# A minibinder against bdelloid eIF4E, replacement by replacement

The starting design is a 70-residue, three-helix minibinder. Its target is eukaryotic translation initiation factor 4E (eIF4E), the mRNA cap-binding protein, from Bdelloidea.

Target sequence: MTTSSIINLQMNTNNNSKTQSENIQDNKQEYSNSITSPINTRLEFPNQQQQQSNDDKLQLKNSWGTYFYKADKQRDWKQNVIYITSIGYIEDFWSFYTHTYGLRDLSNGSDYMLFKSGCLPMWEDVSSRGGGKWIITVDPKRRKRDLDGYWLHLMLLLIGDMFGANLSTYINGAVVSLRVKGDRLALWLKKIDDLNLIKAIGMKFKNLLNIPSNIQLVYEYHEPKFDDYNNEIRLIM

Starting binder: SFLEEVIEALKESYEYPMEGSGFRDVIDNLKKLAEDNPQGKAFVERLEELEKEDKEEVEELIERLERLLE

A model of the two together, with the target as the first chain:
Amino acid sequence: MTTSSIINLQMNTNNNSKTQSENIQDNKQEYSNSITSPINTRLEFPNQQQQQSNDDKLQLKNSWGTYFYKADKQRDWKQNVIYITSIGYIEDFWSFYTHTYGLRDLSNGSDYMLFKSGCLPMWEDVSSRGGGKWIITVDPKRRKRDLDGYWLHLMLLLIGDMFGANLSTYINGAVVSLRVKGDRLALWLKKIDDLNLIKAIGMKFKNLLNIPSNIQLVYEYHEPKFDDYNNEIRLIM
Amino acid sequence: SFLEEVIEALKESYEYPMEGSGFRDVIDNLKKLAEDNPQGKAFVERLEELEKEDKEEVEELIERLERLLE
């Protein structure tokens, strides 16, 4: 089923552009299932639909929330962060991924976010206070070719717990941001006092994603810290 | 016709999220990372099953819709 349907559904309004930014449910559209003329409900069958219960699903080590952001200068940015769905089983991730727009179909000023349950995608949240993020900047011309893959890869590494137990506990989530002057892929960390641990996480982030050596990673604290010479402390690798 | 447009949209909608994302390359890398971890193997195997099930379901729907054109 359906395909969907797509079908249109997608919808809602839409095609590729804006409406998806508020309701991810569809699209693929919504598939909707709808599809359909715009109307849609899912067009699915065969009548031998597969039904899944929680007993058959693969439970993830952590539960995650997914969020969408779209810039709107008339509102505070926090008001533009929209919760999409929770992911506790791999099937939840698959449903999210296959029914939301890929990065190539989002507008500039948009973000997708994936954060452990209990961690809000905001630096003011207690989980992120005193922490920071490892950032990769990608040329927007490479968005379709490179960034889509990096984002998918990172999400799967996180929900599949591939960073390892000793590093995973310090990771709150990830954010991908589409901007005219440079797209960003960021791994958000808790407060860590040990710079060697921050570097170890960054090295693993770069290695697990197979990021080319010519692409620089930068670590930034959410609240800038300064050394004895009043230079902002950042890490670069 | 409208039905032909729906069929084409289904084909494009399903294929475009996977095409160009490097999904196969990501899966292949995850397989390597999970070689020594049964939980990781199950994770990757389930992803591949879900992809296969979705493709089969969409293909089946497309075939049924194409029959309505006959």
């Amino acid at each position: 089923m359906t395909t969907s349907s797509i079908i249109n559904l997608q919808m809602n309004t839409n095609n590729n552009s804006k409406t998806q930014s508020e309701n991810i449910q569809d699209n693929k559209q919504e598939y909707s299932n709808s599809i359909t003329s715009p109307i849609n409900t899912r067009l699915e069958f065969p009548n031998q639909q597969q039904q899944q219960s929680n007993d058959d699903k693969l439970q993830l080590k952590n539960s995650w929330g997914t969020y969408f952001y779209k810039a709107d200068k008339q509102r505070d940015w926090k008001q533009n962060v929209i919760y999409i769905t929770s992911i506790g089983y791999i099937e939840d991730f698959w449903s999210f991924y296959t029914h939301t727009y890929g990065l190539r179909d989002l507008s500039n000023g948009s973000d997708y976010m994936l954060f452990k349950s209990g961690c809000l995608p905001m630096w003011e949240d207690v989980s992120s206070r005193g922490g920071g993020k490892w950032i990769i900047t990608v040329d927007p011309k490479r968005r379709k070719r490179d960034l889509d893959g990096y984002w998918l890869h990172l999400m799967l590494l996180l929900i599949g717990d591939m960073f390892g137990a000793n590093l995973s506990t310090y990771i709150n989530g990830a954010v991908v941001s589409l901007r005219v002057k440079g797209d960003r892929l960021a791994l958000w960390l808790k407060k860590i006092d040990d710079l060697n641990l921050i570097k170890a996480i960054g090295m693993k982030f770069k290695n697990l994603l197979n990021i080319p050596s010519n692409i620089q990673l930068v670590y930034e604290y959410h609240e800038p810290k300064f050394d004895d010479y009043n230079n902002e402390i950042r890490l670069i690798m | 016709s409208f039905l032909e447009e729906v069929i084409e949209a289904l084909k494009e909608s399903y294929e475009y999220p996977m095409e160009g994302s490097g999904f196969r390359d990501v899966i292949d890398n995850l397989k390597k990372l999970a070689e020594d971890n049964p939980q990781g193997k199950a994770f990757v195997e389930r992803l591949e099953e879900l992809e296969k099930e979705d493709k089969e379901e969409v293909e089946e729907l497309i075939e049924r819709l194409e029959r309505l054109l006959e």

The binder's second helix lies along target L152, H153, L156 and L157. Its third covers target I90, E91 and W94, while its first makes only sparse contact.

All structures and binding outcomes here are computed, not measured. Each candidate is built on, and compared with, the best design so far, called the incumbent. Replacements are always in the binder.

## P17M

Binder P17, in the first helix, only grazes target Y97. P17M makes predicted binding stronger, and the candidate becomes the incumbent.

Methionine lies against target Y97 and T98, and the binder shifts so that its Y16 hydrogen-bonds to target D148. Longer reach and the removal of a helix-straining proline probably both help.

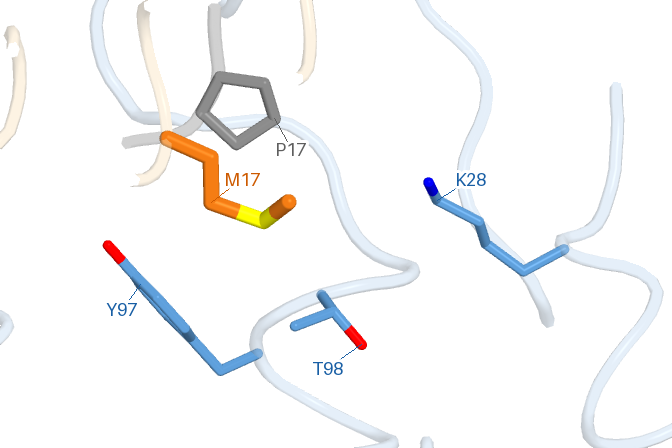
P17M near target Y97 and T98, with the old side chain gray, the new one orange and target residues blue. Each close-up shows one of several predicted models, with close polar atoms joined by dashes; only those that persist from model to model count as bonds in the text.

## F43K, L50R and E51G

In the third helix, F43 sits among target L60, I90, L156, I159 and G160. Binder L50 and E51 both touch target W94. From what the model says, these replacements likely diminish binding greatly, so the incumbent stays.

No reliable bound arrangement emerges. Charges probably suit this greasy surface poorly, and glycine may loosen the helix.

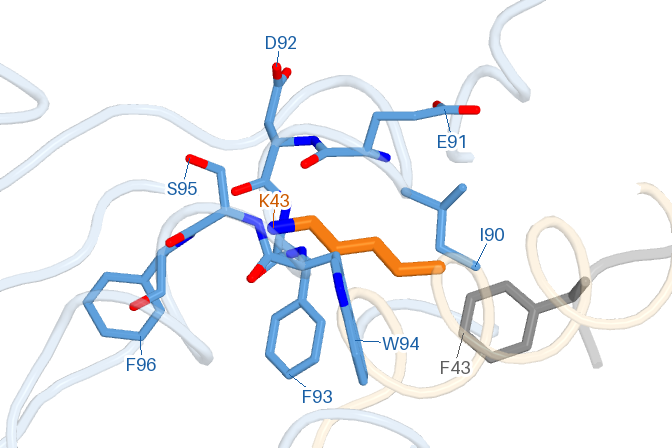
F43K laid onto the earlier pose, near target I90 and W94.

## V26L, L30Y and L33E

Along the second helix, V26 touches target L152 and H153, L30 meets target L156, L157 and M162, and L33 meets target L208. Here's the takeaway: predicted binding deteriorates sharply, and the candidate is dropped.

Tyrosine hydrogen-bonds to the backbone of target L156, and glutamate to target H153, but the binder shifts and its N29 no longer rests against H153. Bulk and charge may disturb a snug, largely nonpolar fit.

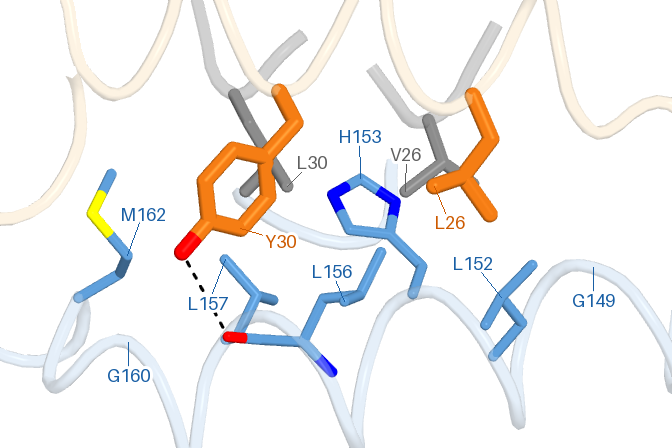
L30Y and V26L beside target L152, H153, L156 and M162.

## S21F, F43N and E51A

Binder S21 shares a backbone hydrogen bond with target G149, F43 fills the hydrophobic patch around target I90, and E51 touches target W94. With these replacements present, the binder's hold is expected to loosen drastically. The incumbent stands.

The model cannot place this binder with confidence. Small, polar asparagine would leave the patch poorly covered, though the other replacements may contribute.

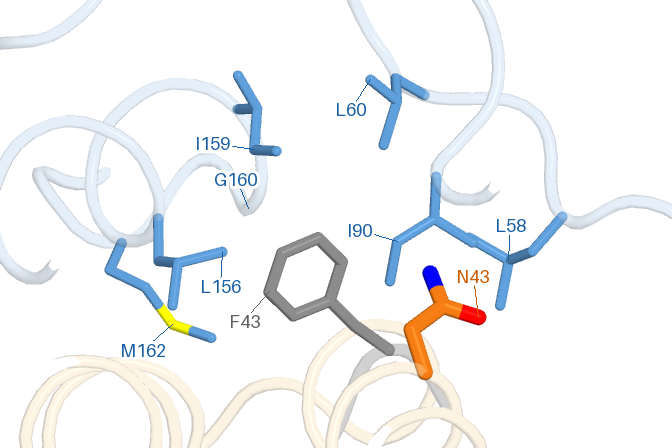
F43N laid onto the earlier pose, among target L60, I90 and I159.

## G20A, L33M and L50M

Binder G20 has no lasting contact, L33 touches target L208, and L50 spans target I90, E91 and W94. The computed binding verdict is worsened, so none is kept.

Both methionines retain the leucines' partners, and M33 adds target L157. The binder shifts and its Y16 loses the hydrogen bond to target D148, but the contacts offer no clear cause.

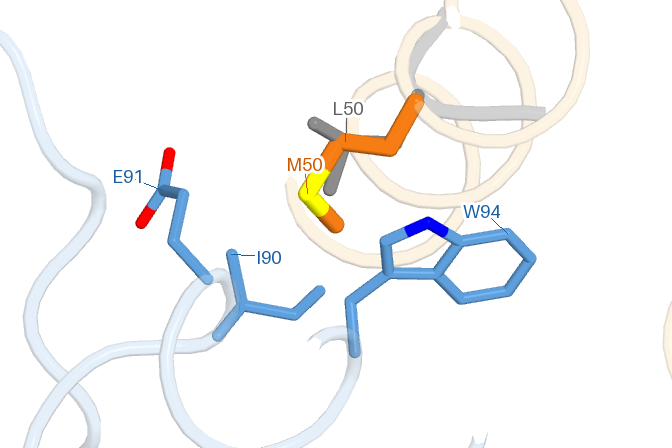
L50M by target I90, E91 and W94, with the old binder laid onto the new pose.

## S21H, G40K and A42Y

Binder S21 bonds to the backbone of target G149, while G40 and A42 skim target M162 and L58 respectively. Carrying these replacements, the design is predicted to bind more weakly than the incumbent and is set aside.

Histidine hydrogen-bonds to target Y97, and lysine to the backbone of target D161. However, binder F43 loses target L156 and binder L50 loses target I90. The larger side chains may nudge the third helix out of its seat.

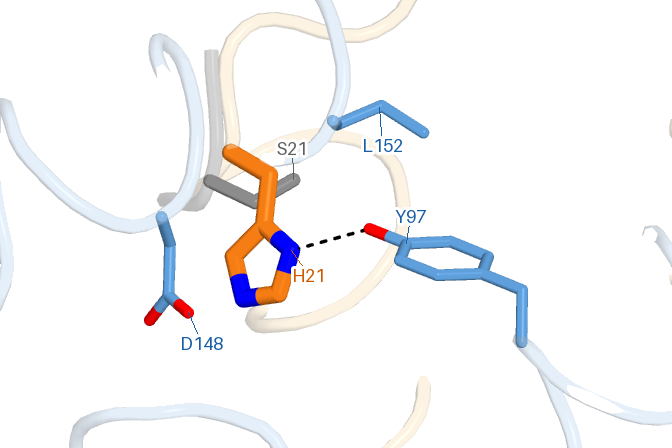
S21H among target Y97, D148 and L152.

## Y16E, M17L and E49K

Binder Y16 contacts target R104 and D148, M17 covers target Y97 and T98, and E49 touches nothing consistently. The replacements make predicted binding no different, and the incumbent remains.

Glutamate merely brushes target R104, leucine has no regular partner, and binder F43 picks up target L58. The contacts do not explain why the losses cost so little.

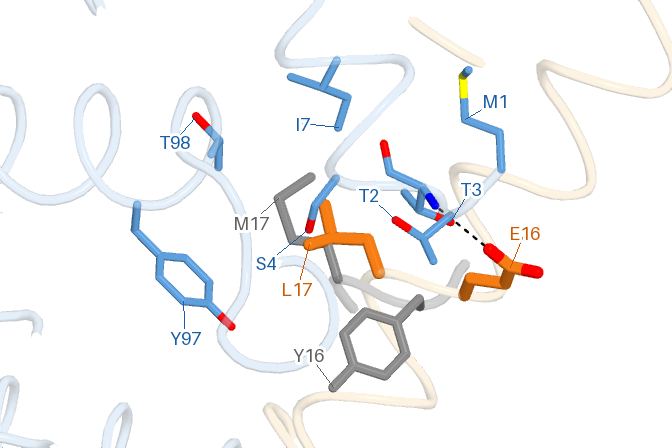
Y16E and M17L, shown with target Y97, T98 and N-terminal residues.

## V6E, V26I and D54S

Binder V6 has no regular partner, V26 rests on target L152 and H153, and D54 leans on target W94. According to the model, this set likely enhances binding, and it is carried forward.

Isoleucine keeps valine's partners and serine hydrogen-bonds to target W94. As the binder shifts, its L47 and the backbone of its L50 also engage W94. Better enclosure of the tryptophan may explain the gain, though no replacement is tested alone.

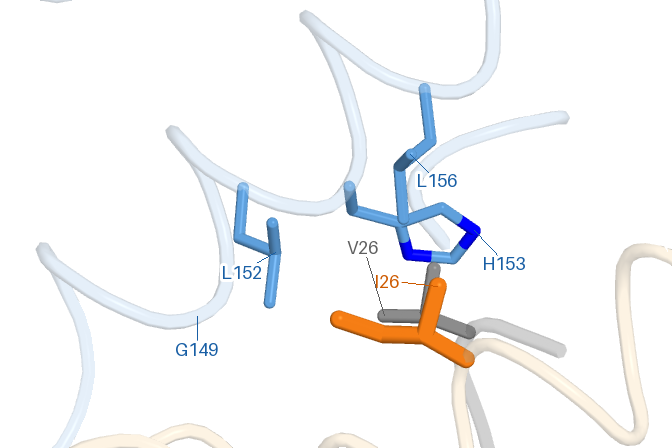
V26I beside target L152 and H153.

## A9Y, S21A and E35K

Binder A9 and E35 lack stable contacts, and S21 now just skims target Y97, G149 and L152. The takeaway is that modelled binding holds steady, leaving the incumbent in place.

Tyrosine reaches target S5, I6 and I39, while binder Y16 loses its hydrogen bond to target K144. Gains and losses may cancel.

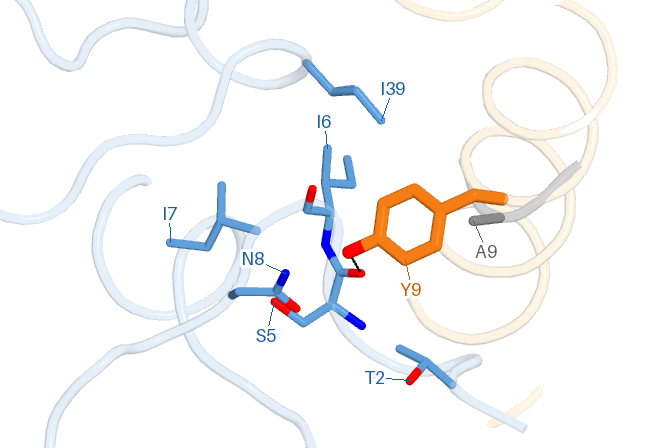
A9Y near target S5, I6 and I39.

## S13E, S21A and L61K

Binder S13 and L61 have no consistent partners, and S21 lightly touches target Y97, G149 and L152. With these replacements in place, the binder's hold is predicted to tighten, giving a new incumbent.

Glutamate forms a salt bridge with target R42 and a hydrogen bond with target N40. Lysine reaches the backbone of target R42 and the side chain of F45, while alanine settles against target D148. Long polar side chains plausibly help by engaging the target's loop.

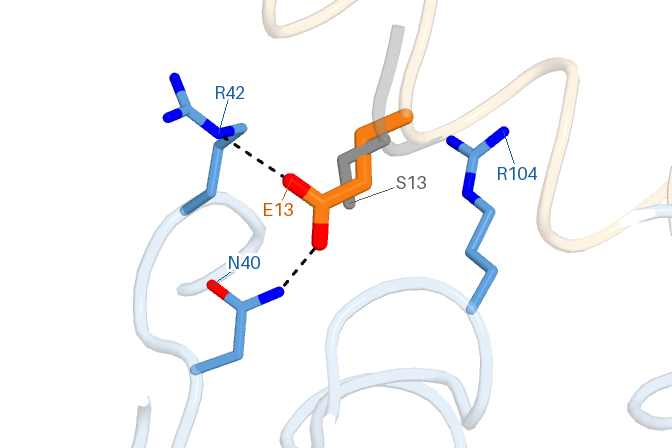
S13E near target N40, R42 and R104.

## A9Y, F43E and V58L

Binder A9 brushes target R42, F43 occupies the patch around target I90, and V58 touches target F45. The predicted binding verdict is greatly worsened, and the incumbent is retained.

No dependable pose is found. Glutamate is the chief suspect, since burying a charge among nonpolar residues is costly and A9Y was tolerated earlier.

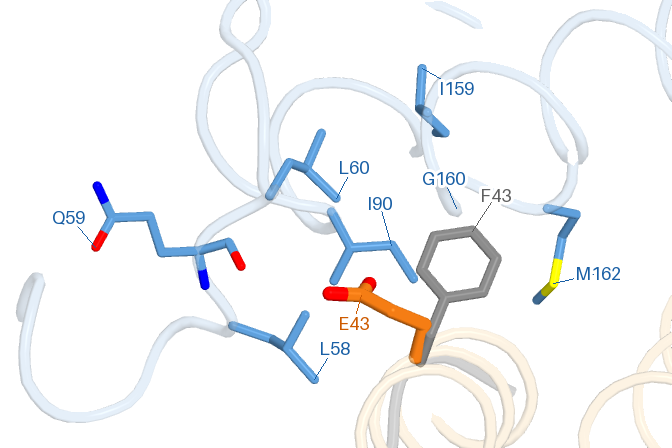
F43E laid onto the earlier pose, near target L60, I90 and I159.

## A21L, F43W and E57R

Binder A21 contacts target D148, F43 holds its hydrophobic patch, and E57 meets target F45 and Q48. Carrying these replacements, the candidate is expected to bind much like the incumbent, which stays.

Tryptophan covers target I90, L156, G160 and M162, and leucine spreads over target R145 to L152. Unlike the polar residues tried at binder position 43, a large aromatic appears acceptable.

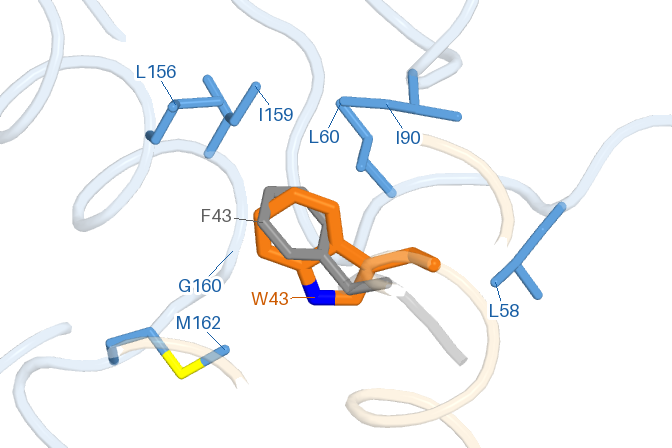
F43W among target I90, L156, G160 and M162.

## R46P, V58A and E60N

Binder R46 lies against target L58 and I90 and forms a salt bridge with target E91. Binder V58 touches target F45, and E60 has no partner. These replacements make computed binding far weaker and are discarded.

Proline meets target W94 instead, alanine loses contact, and binder E6 and E13 release target R42. Proline probably distorts the third helix as well as removing the salt bridge.

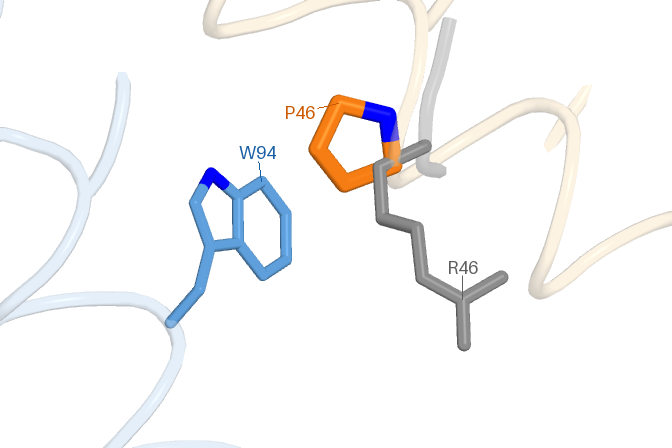
R46P beside target W94, with the old binder laid onto the new pose.

## G20E, G40L and E60H

Binder G20 and G40 skim target R145 and M162 respectively, while E60 makes no regular contact. The model suggests this set likely diminishes binding, so the incumbent continues.

Leucine rests on target M162, but neither glutamate nor histidine finds a partner. Binder M17 loses target L43 and binder A21 loses target D148, hinting that the first helix is displaced.

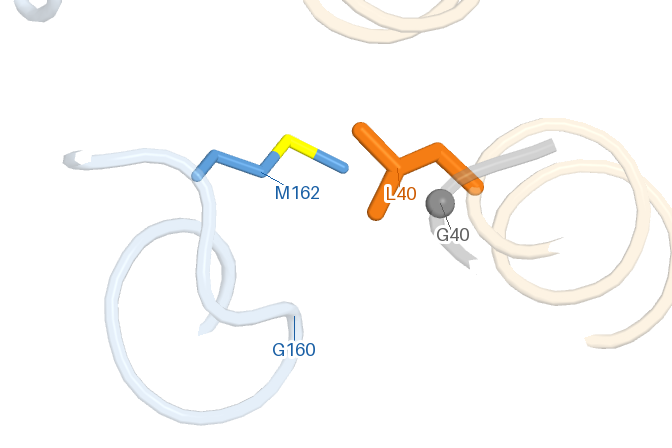
G40L next to target G160 and M162.

## A9Y, Y16M and G40Q

Binder A9 grazes target R42, Y16 contacts target R104 and D148, and G40 grazes target M162. The takeaway here is that predicted binding improves, and this candidate takes over.

Tyrosine hydrogen-bonds to target N40 and lies against R42. Methionine keeps target R104, which now also forms a salt bridge with binder E13. Glutamine touches target M162 and bonds to the backbone of D161. Lysine made those same contacts in a weaker candidate, so the combination probably matters.

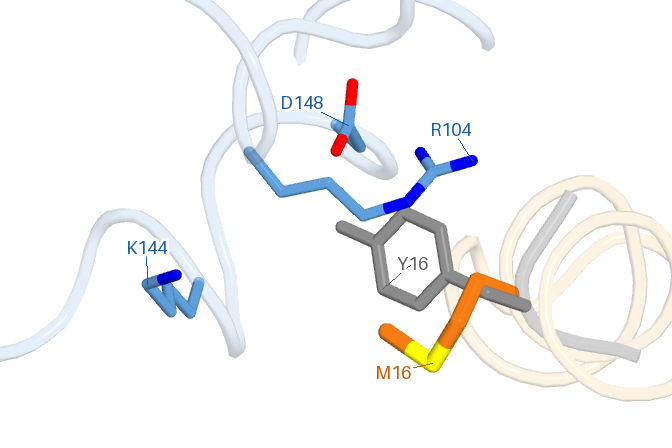
Y16M near target R104, K144 and D148.

## The final design

The best design overall carries V6E, A9Y, S13E, Y16M, P17M, S21A, V26I, G40Q, D54S and L61K. It is predicted to bind far better than the start, with a confidently modelled interface.

Final binder: SFLEEEIEYLKEEYEMMMEGAGFRDIIDNLKKLAEDNPQQKAFVERLEELEKESKEEVEEKIERLERLLE

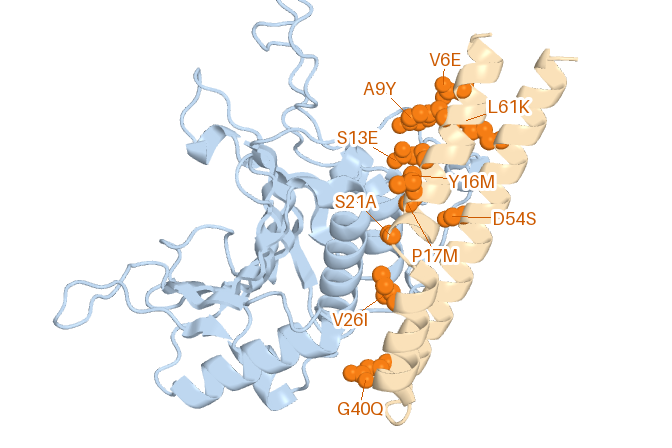
The final complex, with the target pale blue, the binder pale orange and side chains that differ from the start as orange spheres.

## What this target wants

The predictions favor a hydrophobic center. Binder position 43 suits a large aromatic against target I90 and its neighbors. Aliphatic residues at binder positions 26, 30 and 33 cover the surface from target L152 to M162, along with L208. Binder M18, F23, L47 and L50 surround target W94, with S54 supplying a hydrogen bond.

Around that center, they favor matched polar partners: binder R46 with target E91, N29 with target H153, and glutamates at binder positions 6 and 13 with target R42 and R104. Binder Y9 and K61 engage the target loop from N40 onward. Methionine at binder position 17, reaching target Y97 and T98, is the only improvement isolated to one replacement.

The predictions argue against charged or small polar residues at binder position 43, proline at 46, and added bulk and charge at 30 and 33, although each was tried alongside other replacements.